Mutating a minibinder against a copper resistance regulator

The target was the copper resistance operon regulatory protein from Methylacidiphilum.

Target sequence: MSQKTINRPLTIGKVANMAGVGVETIRFYERKGLLPKPARSLTGYRLYDQNALKTISFIKRAKELGLSLNEIKELLFLPKEGSCQRVLQKVMLKIEDLEKRIKDLRRIKESLETLANSCQKNRNEEPCPILSALEDHET

Starting binder sequence: NRRRRIRRAIFRLAKALYSFYYPDDPIAAALDDDDDEDMALFVAFVADHGFGGRGRELYRLYRAAL

A model of the two together, with the target as the first chain:
Amino acid sequence: MSQKTINRPLTIGKVANMAGVGVETIRFYERKGLLPKPARSLTGYRLYDQNALKTISFIKRAKELGLSLNEIKELLFLPKEGSCQRVLQKVMLKIEDLEKRIKDLRRIKESLETLANSCQKNRNEEPCPILSALEDHET
Amino acid sequence: NRRRRIRRAIFRLAKALYSFYYPDDPIAAALDDDDDEDMALFVAFVADHGFGGRGRELYRLYRAAL
């Protein structure tokens, strides 16, 4: 029994518009295996269906939760049933990684604050501490 | 050529921006800075990701160097 009749084919431009992403992003997902290769029309252009939209929406929401491309790809291939503990384990590891990243980001932020304070106190211009720190690698 | 060097530099910045938030991502690590399609598509993906507008600025610069 075929289910083909429930989906109207969509062009890549229409999918991009409906999903709120750029056409190039859809092509990127296909290239990296997050989205399967689409069917082709009789004239050869890509045709997408509602499953493609669902997958792209899943990717967008997972991105908003801070998941990397590879983490998203791994989730896309998990069965919907029986995977809850595996998903929880990945989320808990992500939380731990995020805590480490927050500490690193705070350290970077404090360094930038120190540089910015130096720049404000040194209104005499040259050399700007921020520019001096960045210019060390001109070669 | 000069434009290609600029595009490669912008791609590397996009990769660094992404990797700052998502370290050790094998998909990002495998991106090839000698593959024009990897470069163009990834920079566009970073623009859509919304790093506070920084991704969109990198994409704009990349397009200007085509």

All structures and binding effects described here were computed, not measured.

The first variant combined Leu41→Asp and His49→Leu in the binder's third helix. Leu41 had rested against target Glu24, Arg27 and Phe28, and His49 against target Lys63. The pair was predicted to leave the binder far less able to bind, so the starting design remained the parent. No reliable bound arrangement emerged. A charge beside Phe28 may have been costly, but neither mutation was tested alone.

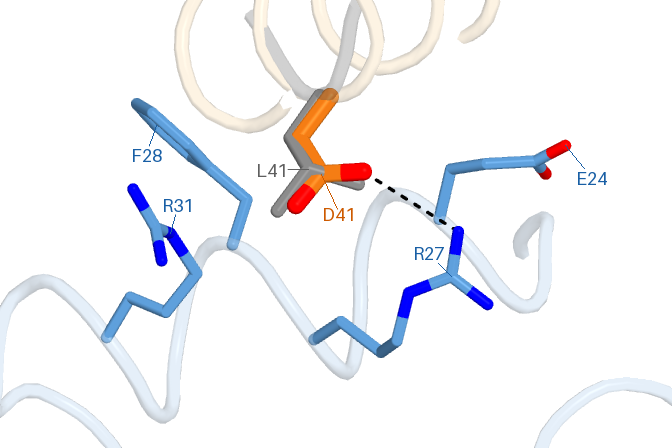
Leu41→Asp, with the old side chain gray, the new one orange, and target Glu24, Arg27, Phe28 and Arg31 blue. Only one of the repeated predictions is pictured each time, with dashes for its possible hydrogen bonds; only those that persist from model to model count as bonds in the text.

Next came Glu37→Gln in the third helix and Arg63→His in the fourth. Glu37 had formed salt bridges with target Arg27 and Arg31, while Arg63 only grazed target Glu24. The predicted outcome was essentially no change, and neither was kept. Gln37 hydrogen-bonded to Arg31, perhaps offsetting the lost bridges, and His63 stayed peripheral.

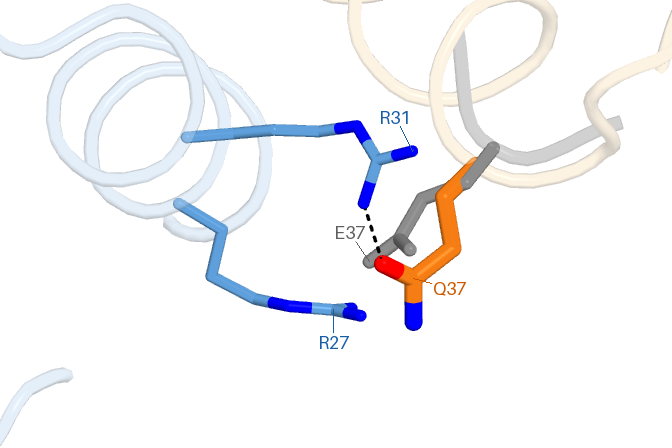
Glu37→Gln beside target Arg27 and Arg31.

Asp48→Thr and His49→Tyr altered neighbors in the third helix. Asp48 had touched target Val21 and hydrogen-bonded to Thr25 and the Gly22 backbone, while His49 met target Lys63. Modelled binding worsened sharply, and the parent stayed. The variant could not be placed with confidence. Losing the aspartate's hydrogen bonds was one possible cause, inseparable from the tyrosine's effect.

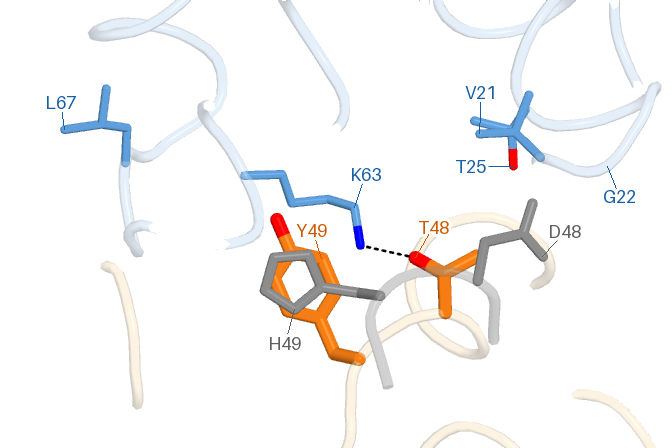
Asp48→Thr and His49→Tyr with target Val21, Gly22, Thr25 and Lys63.

Phe20→Leu changed a first-helix residue that had lain against target Leu105 and Ile108, its backbone hydrogen-bonded to target Arg101. The variant was expected to bind about as well as the parent and was set aside. Leu20 merely brushed Arg101, while binder Leu41 gained contact with target Arg31. The ring's contacts appeared dispensable.

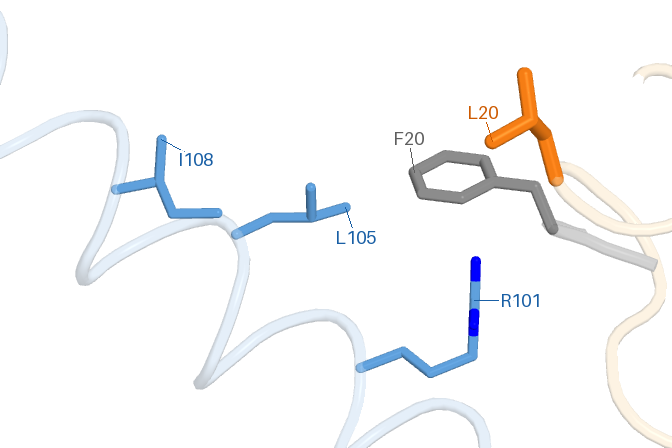
Phe20→Leu near target Arg101, Leu105 and Ile108.

Asp25→Met replaced a binder loop residue that had sat against target Ser68 and hydrogen-bonded to the backbone of Leu69 and Asn70. The computed result was a large loss, and the mutation was dropped. No dependable complex was obtained. A short carboxylate is well suited to accepting hydrogen bonds from backbone amides at the start of a helix, a role methionine probably could not fill.

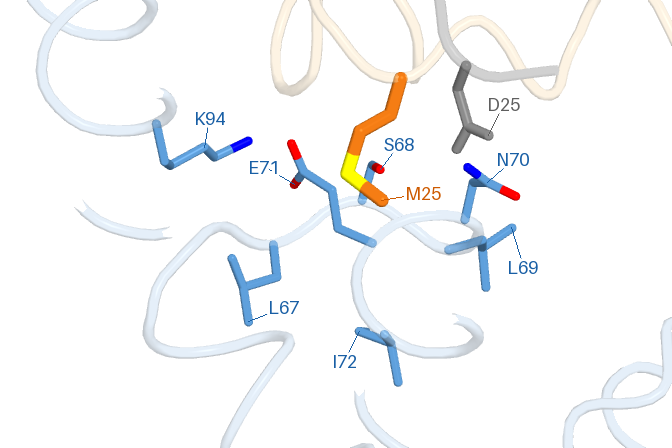
Asp25→Met, laid onto the parent's pose, with target Ser68, Leu69, Asn70 and nearby residues.

Pro23→Asp and Asp25→Leu followed in the same loop. Pro23 had skimmed target Arg101, and Asp25 had held the target backbone at Leu69 and Asn70. Predicted binding fell steeply, leaving the parent in place. The binder's placement was again uncertain. Leucine's side chain cannot hydrogen-bond, and an aspartate two positions away apparently offered no rescue, although removing the proline may also have hurt.

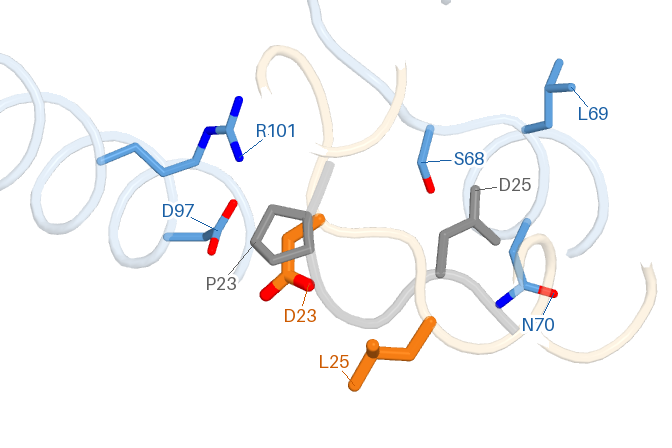
Asp25→Leu and Pro23→Asp with target Ser68, Leu69, Asn70 and Arg101.

Tyr22→Phe in the loop was paired with Asp38→Glu in the third helix. Tyr22 had covered target Gly66, Leu67 and Ser68, and Asp38 had formed salt bridges with target Arg31 and Lys32. This variant was predicted to bind better and became the parent. Phe22 covered the same stretch, while Glu38 kept both bridges and also leaned on Arg31. Glutamate's longer reach may have helped, though this comparison could not divide the credit.

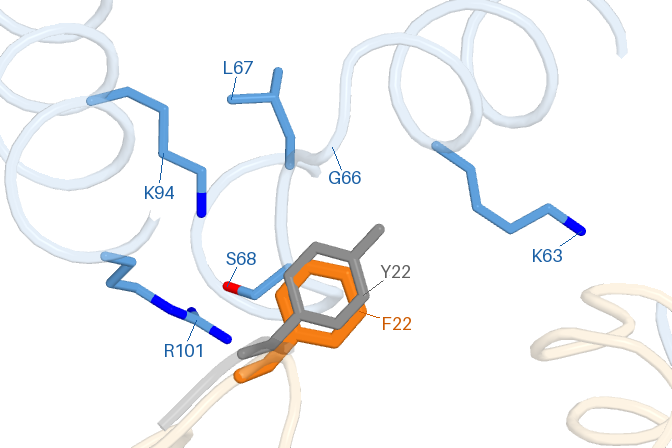
Tyr22→Phe with target residues including Gly66, Leu67 and Ser68.

Leu41→Ser and Phe45→Val shrank two third-helix side chains. Leu41 had contacted target Glu24, Arg27 and Phe28, and Phe45 had met target Phe28, Tyr29, Lys63 and Leu69. The modelled outcome was a loss, and both were discarded. Ser41 still touched Glu24 and Phe28 and hydrogen-bonded to target Arg31, but Val45 no longer reached Tyr29 or Lys63. Binder Asp35 and Glu37 also lost salt bridges. Thinner hydrophobic cover around Phe28 was a plausible cause.

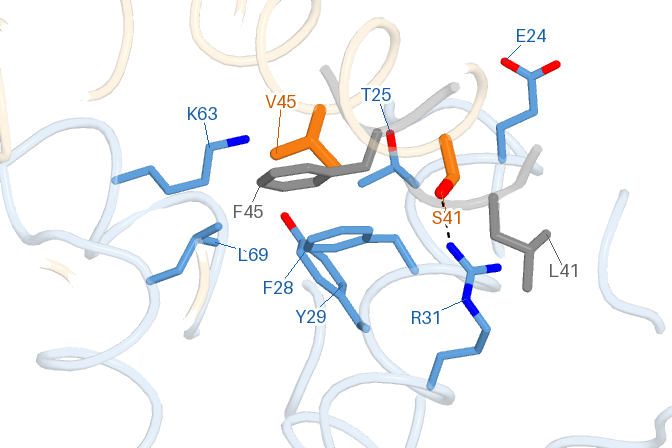
Phe45→Val and Leu41→Ser with target Glu24, Phe28, Tyr29, Arg31 and Leu69.

His49→Trp, made alone, enlarged the binder residue lying against target Lys63. Predicted binding improved, and the mutation joined the parent. Trp49 retained that contact, added a hydrogen bond to Lys63 through its own backbone, and reached target Leu69 and Ile72. The broad indole probably covered this hydrophobic patch better, outweighing contacts lost at binder Tyr18, Phe20 and Phe22.

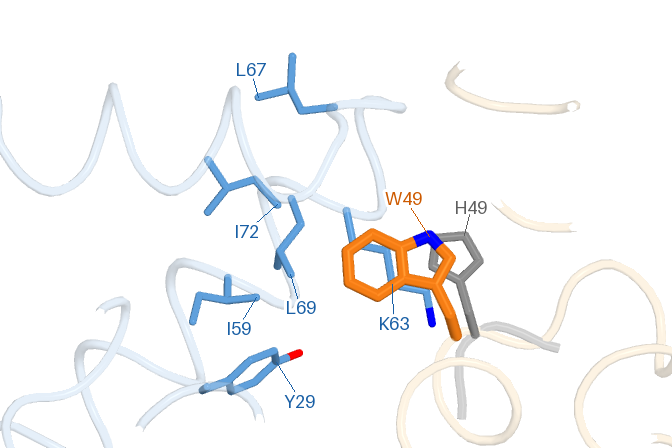
His49→Trp among target Tyr29, Lys63, Leu69 and Ile72.

Glu37→Tyr removed the binder carboxylate that had bridged target Arg27 and Arg31. The variant was expected to be about as able to bind as its parent and was not retained. Tyr37 made only glancing contact with the arginines, while binder Tyr18 and Phe20 regained contacts. These salt bridges seemed to add little, perhaps because other binder acids still paired with Arg31.

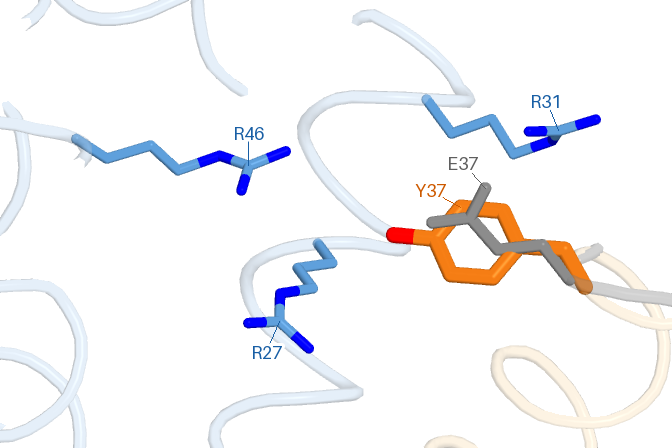
Glu37→Tyr near target Arg27, Arg31 and Arg46.

Ala40→Arg added a positive charge at a third-helix position with no lasting target contact. The computed outcome was no real change, so the parent stood. Arg40 formed a salt bridge with target Glu24, but exposed ion pairs often barely repay the cost of shedding water, which may have applied here.

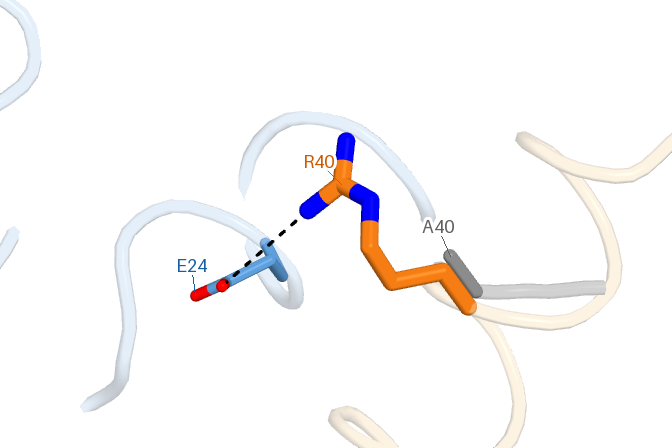
Ala40→Arg beside target Glu24.

Phe20→Ser came with Phe45→Met. In this parent, Phe20 had no persistent target contact, while Phe45 touched target Phe28, Tyr29 and Leu69. Modelled binding improved, and both were carried forward. Ser20 stayed off the target, and Met45 settled against target Thr25 and Phe28. Binder Tyr18, Phe22 and Ile27 gained contacts with target Leu69, Gly66 and Lys73, respectively, although binder Trp49 lost its backbone hydrogen bond. Flexible methionine may have eased the overall fit, but a contribution from serine could not be excluded.

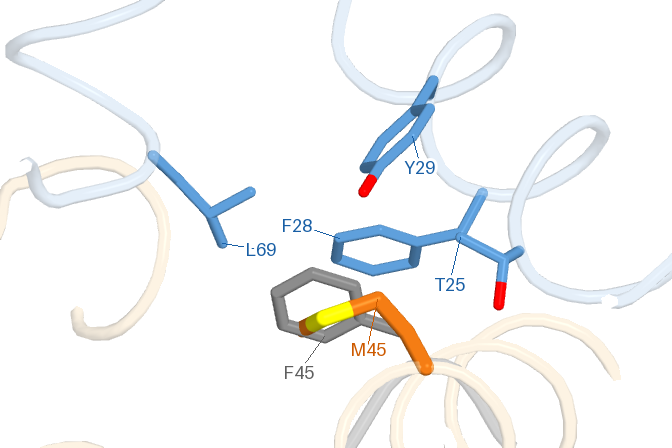
Phe45→Met with target Thr25, Phe28, Tyr29 and Leu69.

Phe22→Thr and Leu31→Tyr changed two binder loop positions. Phe22 had spanned target Gly66 to Ser68, and Leu31 had touched target Phe28. The pair was predicted to weaken binding greatly and was rejected. Thr22 reached only Ser68, Tyr31 made no stable contact, and binder Asp25 lost a hydrogen bond to Ser68. Reduced packing at either site could have been responsible.

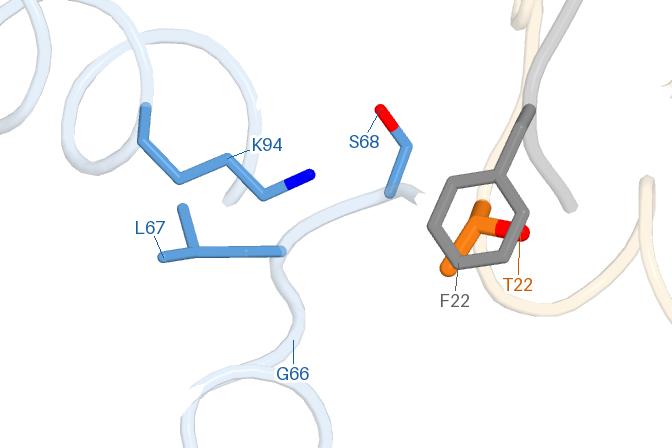
Phe22→Thr with target Gly66, Leu67, Ser68 and Lys94.

Tyr18→Thr in the first helix accompanied Trp49→Ile. Tyr18 had rested on target Leu69 and hydrogen-bonded to its backbone. Trp49 had touched target Lys63, Leu69 and Ile72 and, in this parent, hydrogen-bonded to target Tyr29. The predicted result was a large loss, and neither was kept. Thr18 lost touch with the target and Ile49 retained only Lys63. Both shorter residues thus gave up Leu69, and new contacts with target Arg101 apparently could not compensate.

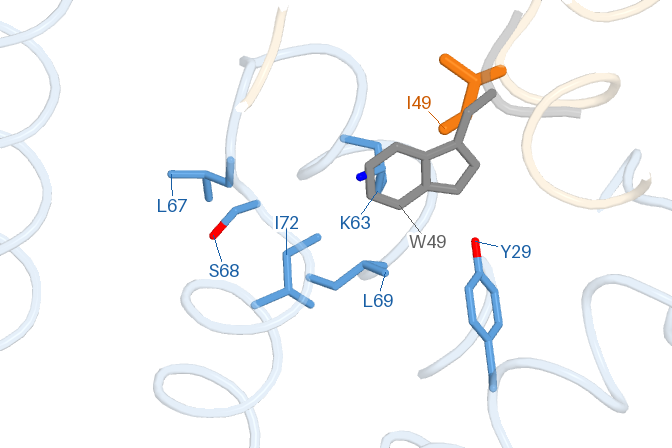
Trp49→Ile among target Tyr29, Lys63, Leu69 and Ile72.

Phe22→Tyr restored the hydroxyl on the binder ring lying over target Gly66, Leu67 and Ser68. Computed binding held, and the parent kept Phe22. Tyrosine made the same contacts, suggesting that the ring mattered more than the hydroxyl. This also hinted that Asp38→Glu had driven the earlier paired gain, although the surrounding sequence had since changed.

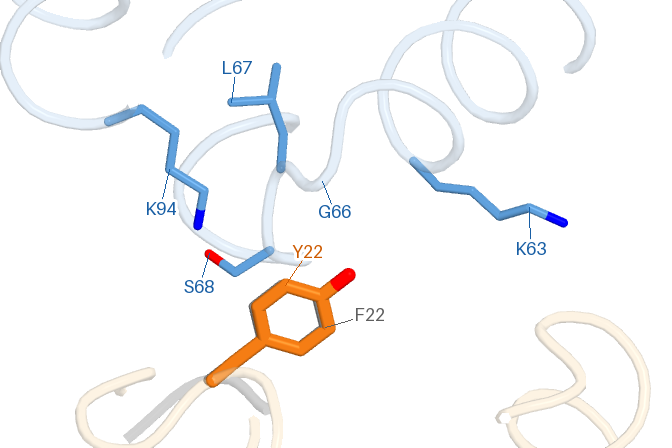
Phe22→Tyr with target residues including Gly66, Leu67 and Ser68.

Phe22→Tyr was then combined with Val43→Leu. Phe22 had covered the same target loop, while Val43, in the third helix, had no regular target partner. The variant was expected to bind about as well as the parent and was not adopted. Tyr22 preserved the loop contacts and Leu43 stayed out of the interface, which probably explained the tolerance.

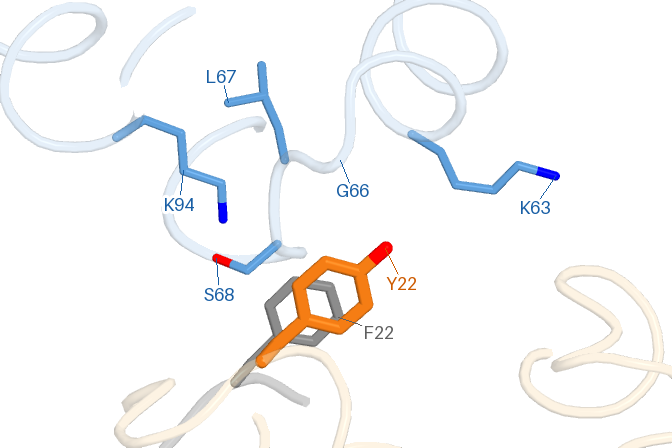
Phe22→Tyr near target Lys63, Gly66, Leu67, Ser68 and Lys94.

Asp25→His was paired with Leu41→Glu. Asp25 had hydrogen-bonded to target Ser68 and the backbone of Leu69 and Asn70, and Leu41 had lain against target Glu24, Arg27 and Phe28. The modelled outcome was a large loss, so the parent remained. His25 scarcely reached the aspartate's partners. Glu41 kept leucine's contacts and bridged target Arg27 and Arg31, but binder Glu37 and Glu38 lost their respective bridges to those arginines. The new ion pairs may simply have displaced old ones while the loop lost its anchor.

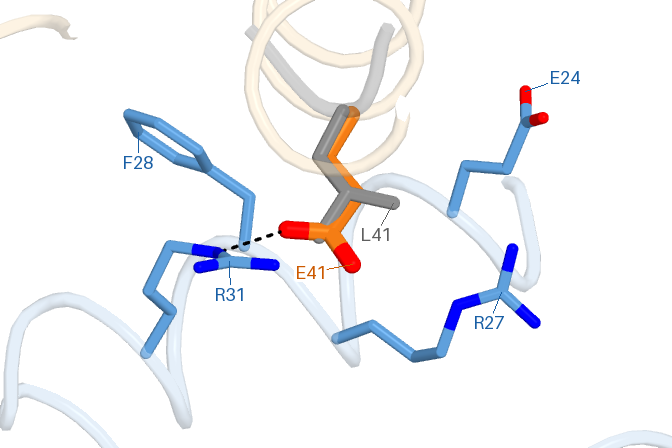
Leu41→Glu with target Glu24, Arg27, Phe28 and Arg31.

The best design overall carried Phe20→Ser, Tyr22→Phe, Asp38→Glu, Phe45→Met and His49→Trp. It was predicted to bind far better than the starting design, with a confidently modelled interface.

Final binder sequence: NRRRRIRRAIFRLAKALYSSYFPDDPIAAALDDDDDEEMALFVAMVADWGFGGRGRELYRLYRAAL

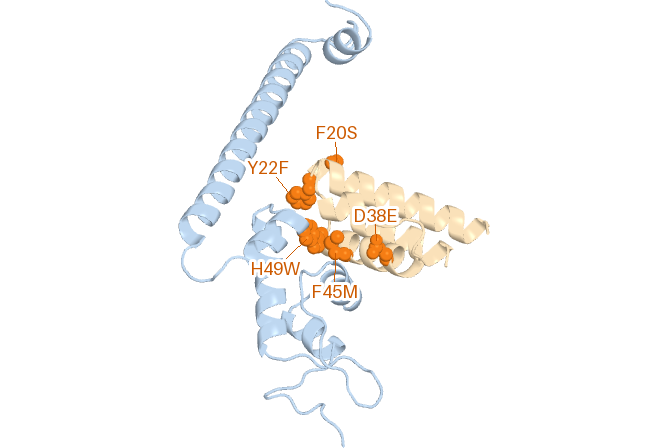
The final complex, with the target pale blue, the binder pale orange, and side chains that differ from the start as orange spheres.

For this target, the predictions favored a binder that gripped the stretch from Gly66 to Asn70 and covered the nearby hydrophobic surface. On the binder, that meant aspartate at 25 for hydrogen bonds to the target backbone, phenylalanine or tyrosine at 22, and tryptophan at 49 to reach target Leu69 and Ile72. Paired mutations gave less direct support for keeping binder Tyr18 and Asp48 as hydrogen-bonding partners, and Leu31, Leu41 and Met45 as nonpolar cover for target Phe28. Acidic binder residues, including Glu38, complemented target Arg31 and Lys32.

The predictions disfavored every variant that replaced binder Asp25 or put a polar or charged residue at 41, as well as those with smaller, branched side chains at 18, 22, 45 or 49, although most of these changes came in pairs. Binder positions 20, 37, 40, 43 and 63 tolerated the substitutions tried, and an extra salt bridge alone brought no predicted gain.